Q: A phenylalanine on a helix is the only aromatic residue at this site on the target, a barstar family protein from an unclassified Crossiella. What does a nanobody need to fit there?

The target sequence: MTAVEHVVDGSELRTKRAVLQAFARALSFPDYFGANLDALYDCLTDLSWLPDGAHRLHWTHAEVLRRSDPAAFAGISEVLADAVAANPRLTVQVSA

The starting nanobody: EVQLVESGGGLVQAGGSLRLSCVASGIEVDLSQFAWYRQPPGNERDWVATITVDGTNYADSVKGRFTVSRDNAKNTLYLQMNSLEPEDTATYYCWDAFQQIWGQGTLVTVSS

This is the structural model for those sequences.
Amino acid sequence: MTAVEHVVDGSELRTKRAVLQAFARALSFPDYFGANLDALYDCLTDLSWLPDGAHRLHWTHAEVLRRSDPAAFAGISEVLADAVAANPRLTVQVSA
Amino acid sequence: EVQLVESGGGLVQAGGSLRLSCVASGIEVDLSQFAWYRQPPGNERDWVATITVDGTNYADSVKGRFTVSRDNAKNTLYLQMNSLEPEDTATYYCWDAFQQIWGQGTLVTVSS
């Protein structure tokens, strides 16, 4: 129940790359992160560099990306769901 | 915090119809991925349908009879169930894929 929360403010994030880079900063992804969906999945299913225990990614104002790049929003959303299913340490909250 | 509350269950005769609702709070229904599951008495929870930002998928056993939808203004998910059969008797749950949160469930009983 003691999940560490990592917040990404999506209010200025209008592209796939911008959101992926914000996720990388919030979750301290390794320097080799290439800002693509495969790399996102790999990092989200790993998280070994973060403190032991559960982690929650909270992406606020996510409708900004959905409006500006709906295909990117759908792709990221699919990876998020897949990663949560594969990694019991990870949960996600997406909000407006 | 995120909450999911199902309603609309009840007793219905075979061949009848029923619409279930899942009211979400703390999350926007158009920004997440949801599923309906059902648990027949004495059995495991079975997947029924999924609704994502891009579309819907259905279990073979309910295709053509059940339809999922959402009303963004009411922040509510629906499961329209038609041509109900006694085998559809179950407690129905909605589920949020991102936080893996279940609602409390609503009982549907289909009599022959």
């Amino acid at each position: 129940m003691t999940a560490v929360e990592h917040v990404v403010d999506g209010s200025e994030l209008r592209t796939k790359r911008a959101v992926l880079q914000a996720f990388a900063r919030a979750l301290s992804f390794p320097d080799y992160f290439g800002a693509n969906l495969d790399a996102l999945y790999d990092c989200l299913t790993d998280l070994s560099w973060l403190p032991d225990g559960a982690h929650r990614l909270h992406w606020t104002h996510a409708e900004v990306l959905r409006r500006s790049d709906p295909a990117a929003f759908a792709g990221i959303s699919e990876v998020l769901a897949d990663a949560v299913a594969a990694n019991p340490r990870l949960t996600v909250q997406v909000s407006a | 915090e995120v909450q999911l509350v199902e309603s609309g269950g009840g007793l219905v005769q075979a061949g009848g119809s029923l619409r279930l609702s899942c009211v979400a709070s703390g999350i926007e229904v158009d920004l997440s991925q949801f599923a309906w599951y059902r648990q027949p008495p004495g059995n495991e929870r079975d997947w029924v349908a999924t609704i994502t930002v891009d579309g819907t998928n259905y279990a073979d056993s309910v295709k053509g009879r059940f339809t999922v939808s959402r009303d963004n203004a009411k922040n509510t998910l629906y499961l329209q169930m038609n041509s109900l059969e006694p085998e559809d008797t179950a407690t129905y749950y909605c589920w949020d894929a991102f936080q893996q949160i279940w609602g409390q469930g609503t009982l549907v009983t289909v009599s022959s």

A: That residue is target F73, and the site around it spans helices, strands and loops. All structures and binding outcomes here are computed, not measured. Numbering runs sequentially along each chain, without an antibody scheme. The starting binder, our first running best, has no reliably predicted placement on the target.

Q: What do the binder substitutions L31M in CDR1 and F98L in CDR3 do together?

A: They are expected to hurt, so the start remains the running best. Neither design settles into a dependable pose, which leaves no contacts to explain the difference.

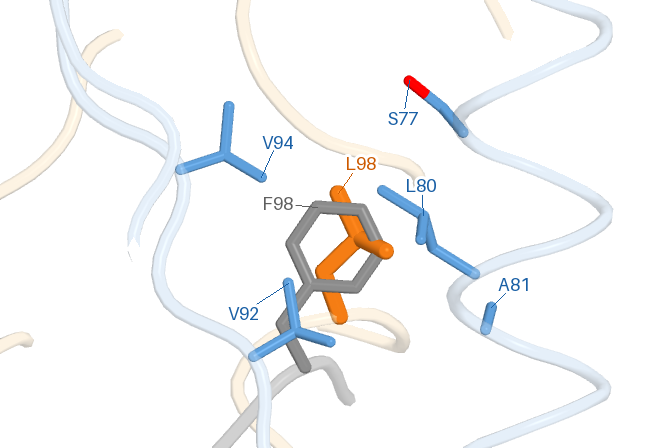
F98L near target S77, L80, A81, V92 and V94, with the old side chain gray, the new one orange and target residues blue. In every panel, a dashed line is a polar contact in that particular model; the text counts only contacts that most of the models share.

Q: What about N57K in CDR2?

A: It is expected to help greatly, and the mutant becomes the running best. The binder now has a well-defined pose, yet its K57 makes no lasting contact with the target, so the contacts don't explain the gain.

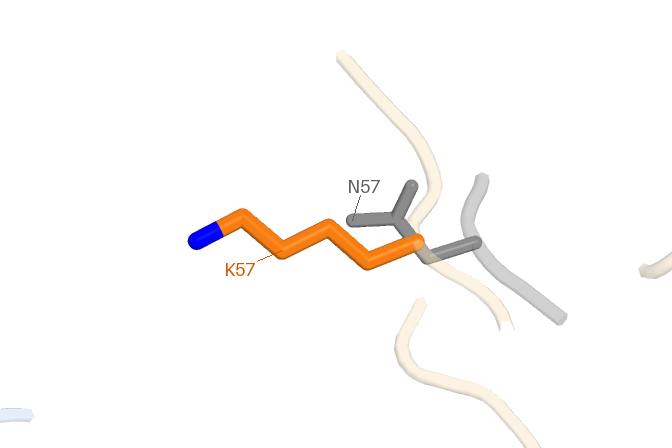
N57K, with no target residue close enough to draw.

Q: With K57 in place, how does A97L in CDR3 fare?

A: This one is expected to hurt and is dropped. Binder A97 grazes target A81 and V84, whereas leucine packs against A81, and binder Q33 gains packing on target S77. Added contact need not mean a better fit, and leucine may be too long for this spot.

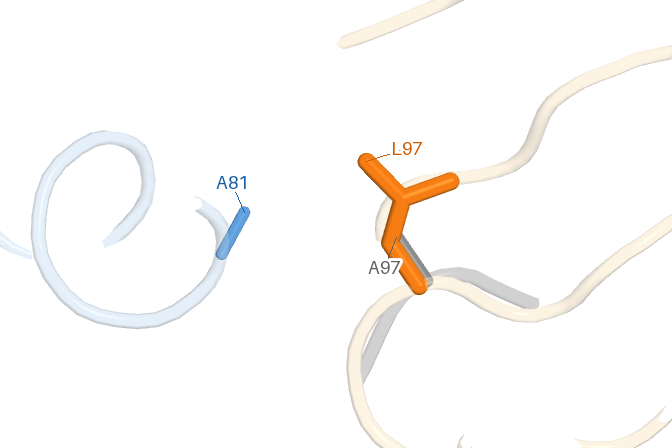
A97L beside target A81.

Q: And G26V in CDR1?

A: It is expected to hurt badly, so glycine stays. Binder G26 only brushes target Q93, but with valine the whole placement becomes uncertain. Perhaps the loop cannot accommodate a side chain that branches right next to the backbone.

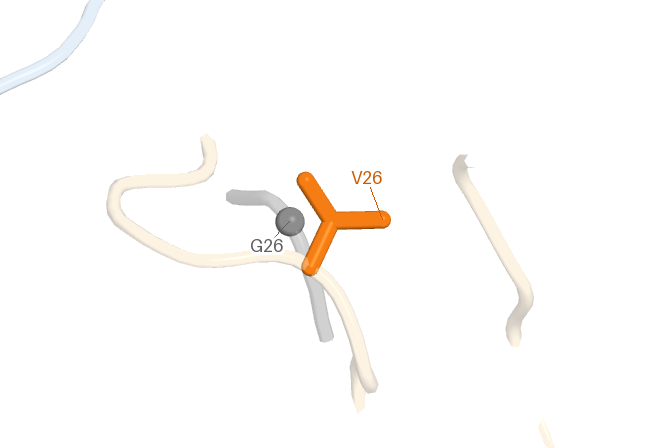
G26V laid onto the earlier design's pose, with no target residue near enough to draw.

Q: What happens with L31F?

A: Phenylalanine is expected to help, and it joins K57 in the running best. Binder L31 lies against target R66, F73, S95 and A96. The ring gives up S95, keeps the others and reaches A62, E63 and V94. It probably fills this patch more completely, outweighing the loss of a hydrogen bond from the backbone of binder D30 to target R66.

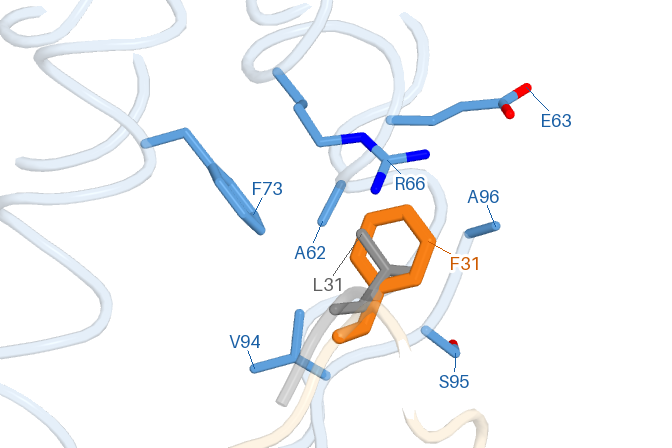
L31F among target A62, E63, R66, F73, V94, S95 and A96.

Q: In the same loop, what does E28L do?

A: It is expected to hurt a great deal and is not kept. Binder E28 hydrogen bonds to the backbone of target A96. Leucine's side chain cannot do that and hardly reaches A96. The bond from the backbone of binder G26 to target Q93 also goes, suggesting that the glutamate steadies this stretch of CDR1.

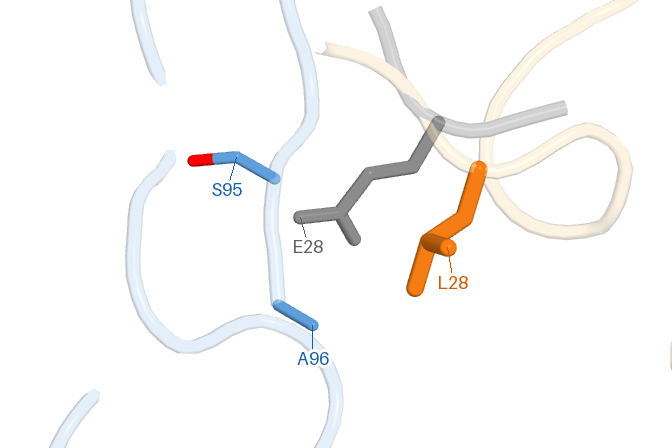
E28L beside target S95 and A96.

Q: How about F98W with Q99N?

A: The pair is expected to hurt severely, leaving the running best unchanged. Binder F98 nestles against target S77, L80, A81, V92 and V94, and shares a backbone-to-backbone hydrogen bond with V92. Binder Q99 hydrogen bonds to target Q93 and the V92 backbone. The mutant has no trustworthy pose. Tryptophan may be too bulky or asparagine too short, but their effects cannot be separated.

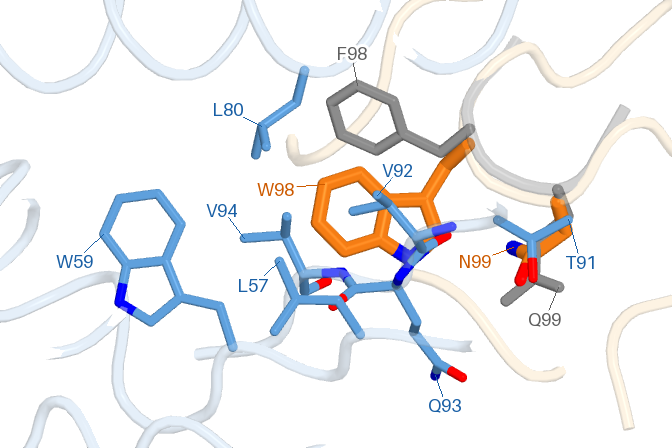
F98W and Q99N laid onto the earlier design's pose, near target L57, W59, L80 and T91 through V94.

Q: What does the prediction say for F31Y?

A: It is expected to make little difference, so binder F31 stays. Tyrosine keeps the ring's contacts and adds target S95, while the backbone of binder D30 regains its bond to target R66. The patch seems to accept a hydroxyl without rewarding it.

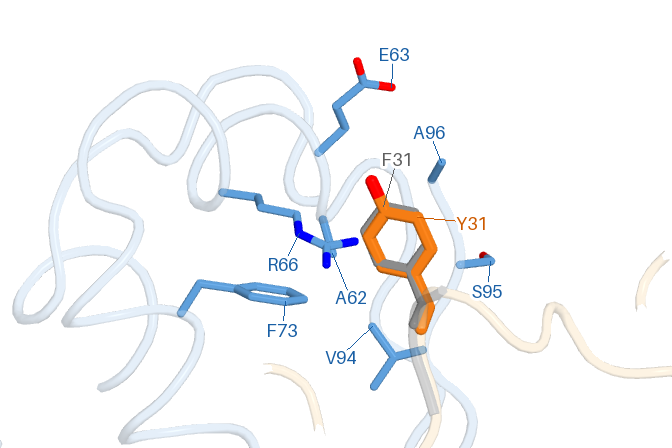
F31Y among target A62, E63, R66, F73, V94, S95 and A96.

Q: And E28S?

A: Serine is expected to hurt greatly and is discarded. The hydrogen bond to target A96 disappears and the position loses steady contact, although binder Q33 gains packing on target A81. Considered alongside leucine, this suggests that the position needs glutamate's combination of reach and polarity, or its charge.

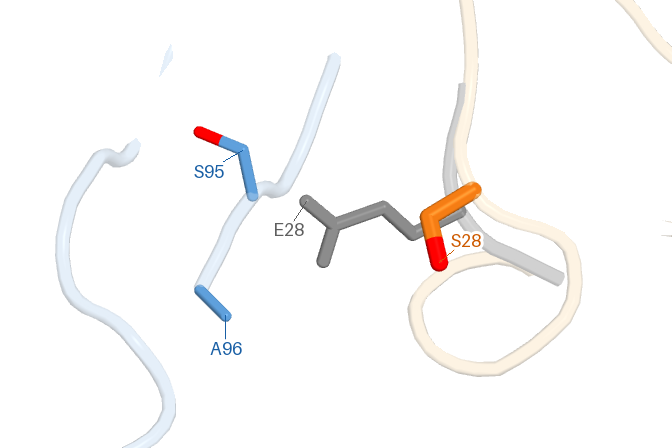
E28S beside target S95 and A96.

Q: What about combining E28T and Q99T?

A: Together they are expected to hurt heavily, and neither is carried forward. Binder E28 bonds to target A96, and binder Q99 to target V92 and Q93, whereas the mutant cannot be placed with confidence. Threonine may be too short at either position, though neither can be blamed alone.

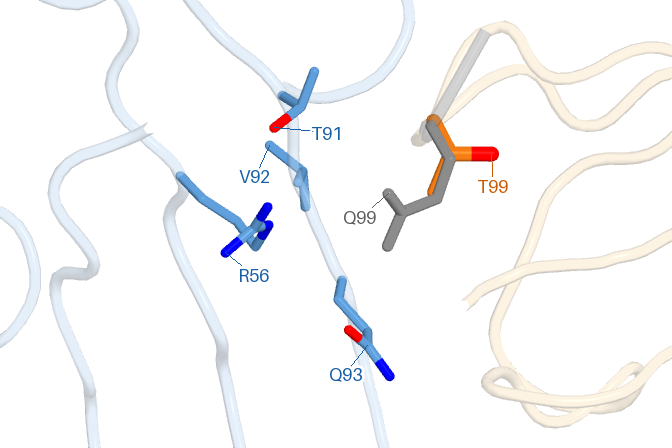
Q99T near target R56, T91, V92 and Q93.

Q: How do I27T and F31M, both in CDR1, compare with the running best?

A: They are expected to leave binding about the same, so the running best stands. Threonine loses binder I27's packing on target Q93. Methionine covers most of the ring's patch, trading target R66 for S95. Elsewhere, binder Q99 gains packing on Q93, and binder Q33 loses its bond to the backbone of target S77. A flexible hydrophobic side chain appears acceptable at 31, at least in this pairing.

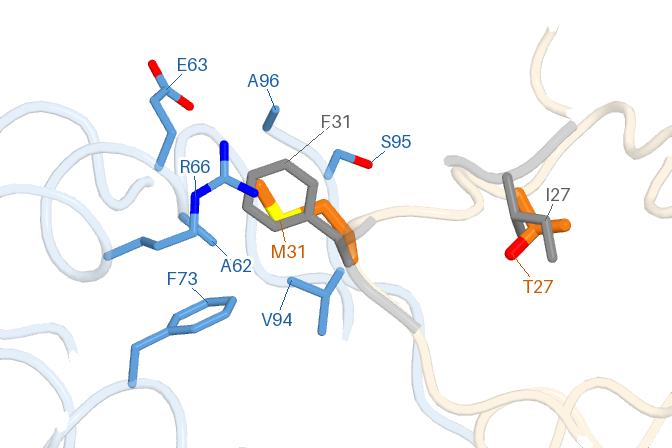
F31M and I27T, with target A62, E63, R66, F73, V94, S95 and A96.

Q: What does Q99E do alone?

A: It is expected to hurt sharply, so glutamine remains. Binder Q99's hydrogen bonds to target V92 and Q93 give way to an uncertain pose. Glutamate is nearly the same size, so a plausible cause is the cost of placing a negative charge against this strand.

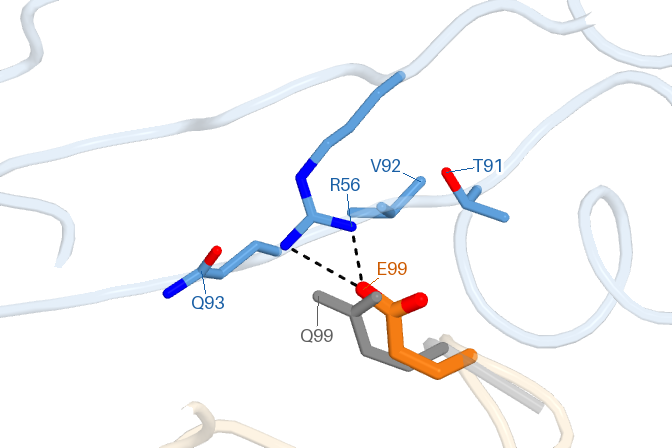
Q99E near target R56, T91, V92 and Q93.

Q: And F31R together with D54Y in CDR2?

A: That mutant is expected to hurt binding severely and is set aside. Binder F31 fills the patch by target F73 and binder D54 skims target A74, but after the substitutions no reliable pose remains. Arginine beside target R66 could be repelled, or tyrosine could crowd the helix.

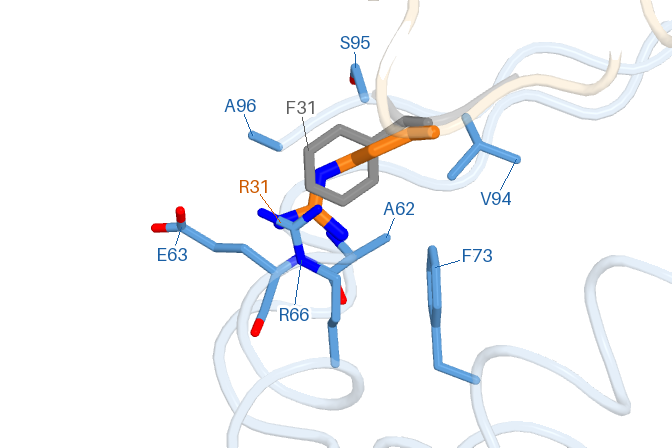
F31R laid onto the earlier design's pose, among target A62, E63, R66, F73 and V94 through A96.

Q: Back in CDR3, what comes of A97V with Q100K?

A: They are expected to help, and both enter the running best. Binder position 97 goes from grazing target V84 to packing against A81. Binder Q100 simply rests on V84, while lysine keeps that contact, adds target T91 and hydrogen bonds to the backbone of V84, N87 and L90. Binder Q99 also gains packing on target Q93. Lysine's amino group suits a cluster of backbone carbonyls, and valine may fit where the longer leucine does not, but the credit belongs to the pair.

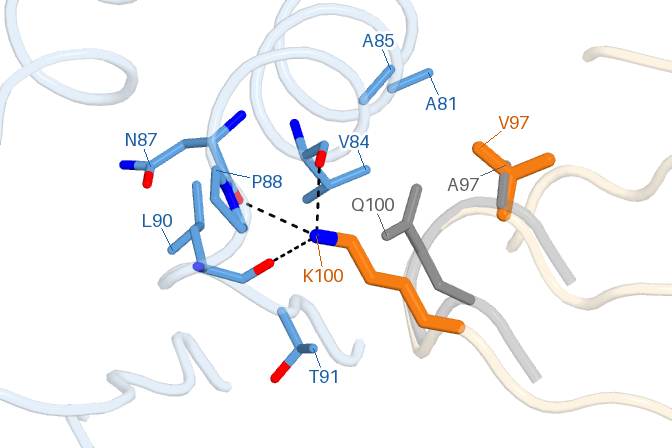
Q100K and A97V with target A81, V84, N87, L90 and T91.

Q: From there, what do G55K in CDR2 and Q99L do?

A: This pair is expected to help too, giving a new running best. Binder G55 has no stable contact, and lysine only just reaches target E78. Binder Q99 by now packs on target Q93, and leucine extends that packing to V92. Binder V53 also gains contact with target S77. Nonpolar cover for the strand may matter, as may weak attraction to E78, but neither substitution is isolated.

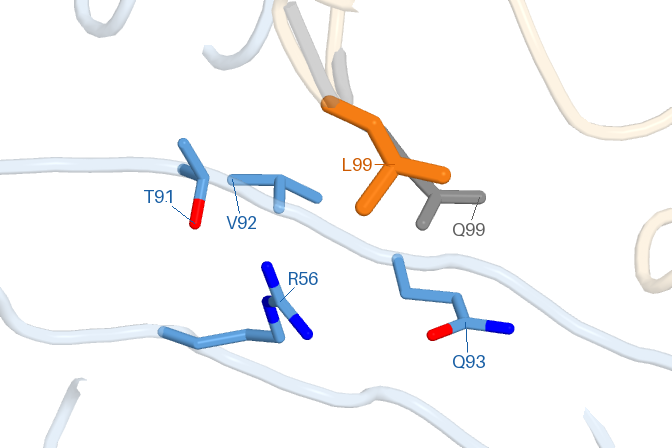
Q99L near target R56, T91, V92 and Q93.

Q: What about I27V with F98I?

A: They are expected to hurt and are not retained. Valine loses binder I27's faint touch on target Q93. At 98, isoleucine keeps target A81 and V92, including the backbone bond, but loses S77, L80 and V94. That lost packing is a likely cause. A bond from binder G26's backbone to Q93 and packing of binder F31 on target S95 do not compensate.

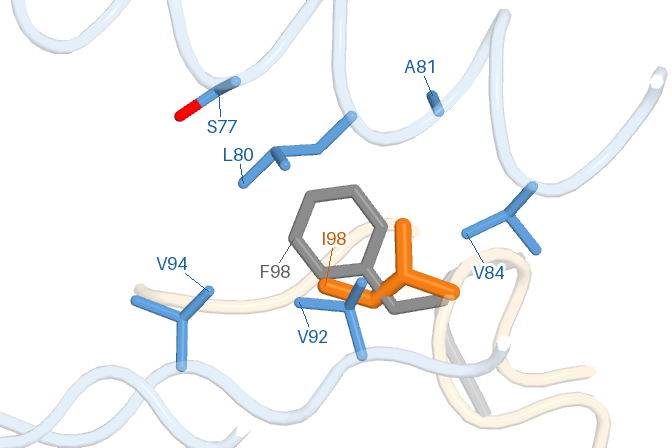
F98I among target S77, L80, A81, V84, V92 and V94.

Q: How does G26H fare?

A: No real change is expected, and the running best keeps glycine. Either residue merely brushes target Q93. Binder position 26 can evidently carry a side chain here, consistent with valine's trouble being its branching, although that mutant has an earlier background.

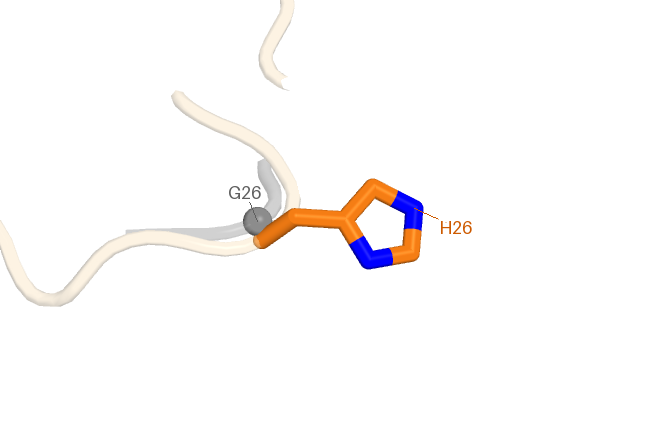
G26H, with no target residue within drawing distance.

Q: And F98H with L99F?

A: The combination is expected to hurt, so both are dropped. Histidine keeps most of binder F98's contacts and adds a hydrogen bond to the backbone of target S77, but loses V94. Binder F99 trades packing on target V92 for R56, keeps Q93 and forms a backbone bond with V92. Binder G26 gains a backbone bond to target Q93, and binder F31 reaches S95. A polar ring may suit the hydrophobic patch around 98 poorly, though the change at 99 could contribute.

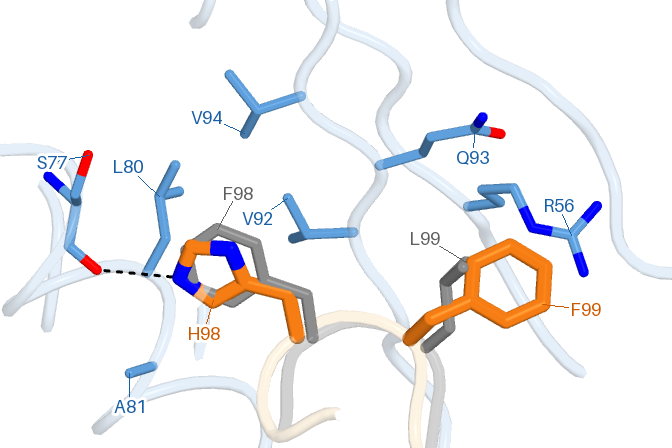
F98H and L99F with target R56, S77, L80, A81, V92, Q93 and V94.

Q: Which design is best overall?

A: It carries L31F, G55K, N57K, A97V, Q99L and Q100K. Together they are expected to help greatly relative to the start, and the interface is predicted with confidence.

Its sequence: EVQLVESGGGLVQAGGSLRLSCVASGIEVDFSQFAWYRQPPGNERDWVATITVDKTKYADSVKGRFTVSRDNAKNTLYLQMNSLEPEDTATYYCWDVFLKIWGQGTLVTVSS

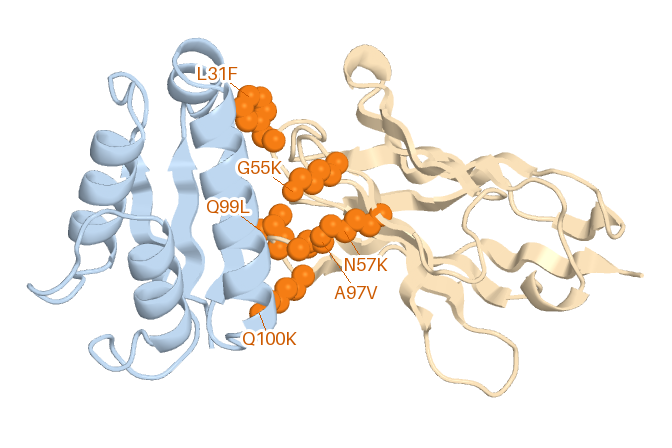
The whole final complex, with the target pale blue, the binder pale orange and side chains that differ from the start as orange spheres.

Q: What does this target want from a binder?

A: The predictions favor two hydrophobic anchors. Binder F31 sits by target R66, F73 and V94, where tyrosine also serves and methionine may. Binder F98 bridges the helix at target L80 and the strand at V92. Beside it, they favor a compact V97, a nonpolar L99 and a K100 that reaches the target backbone, each introduced as part of a pair.

They also favor keeping binder E28, and K57 despite its lack of contact. In support, binder D30 forms a salt bridge with target R66, binder Q33 bonds to the backbone of target S77, and binder V53 rests on target F73, A74 and S77.

On the binder, they disfavor valine at 26, leucine or serine at 28, leucine at 97 and glutamate at 99. Arginine at 31 and replacements for F98 also look risky, though they appear only alongside other substitutions.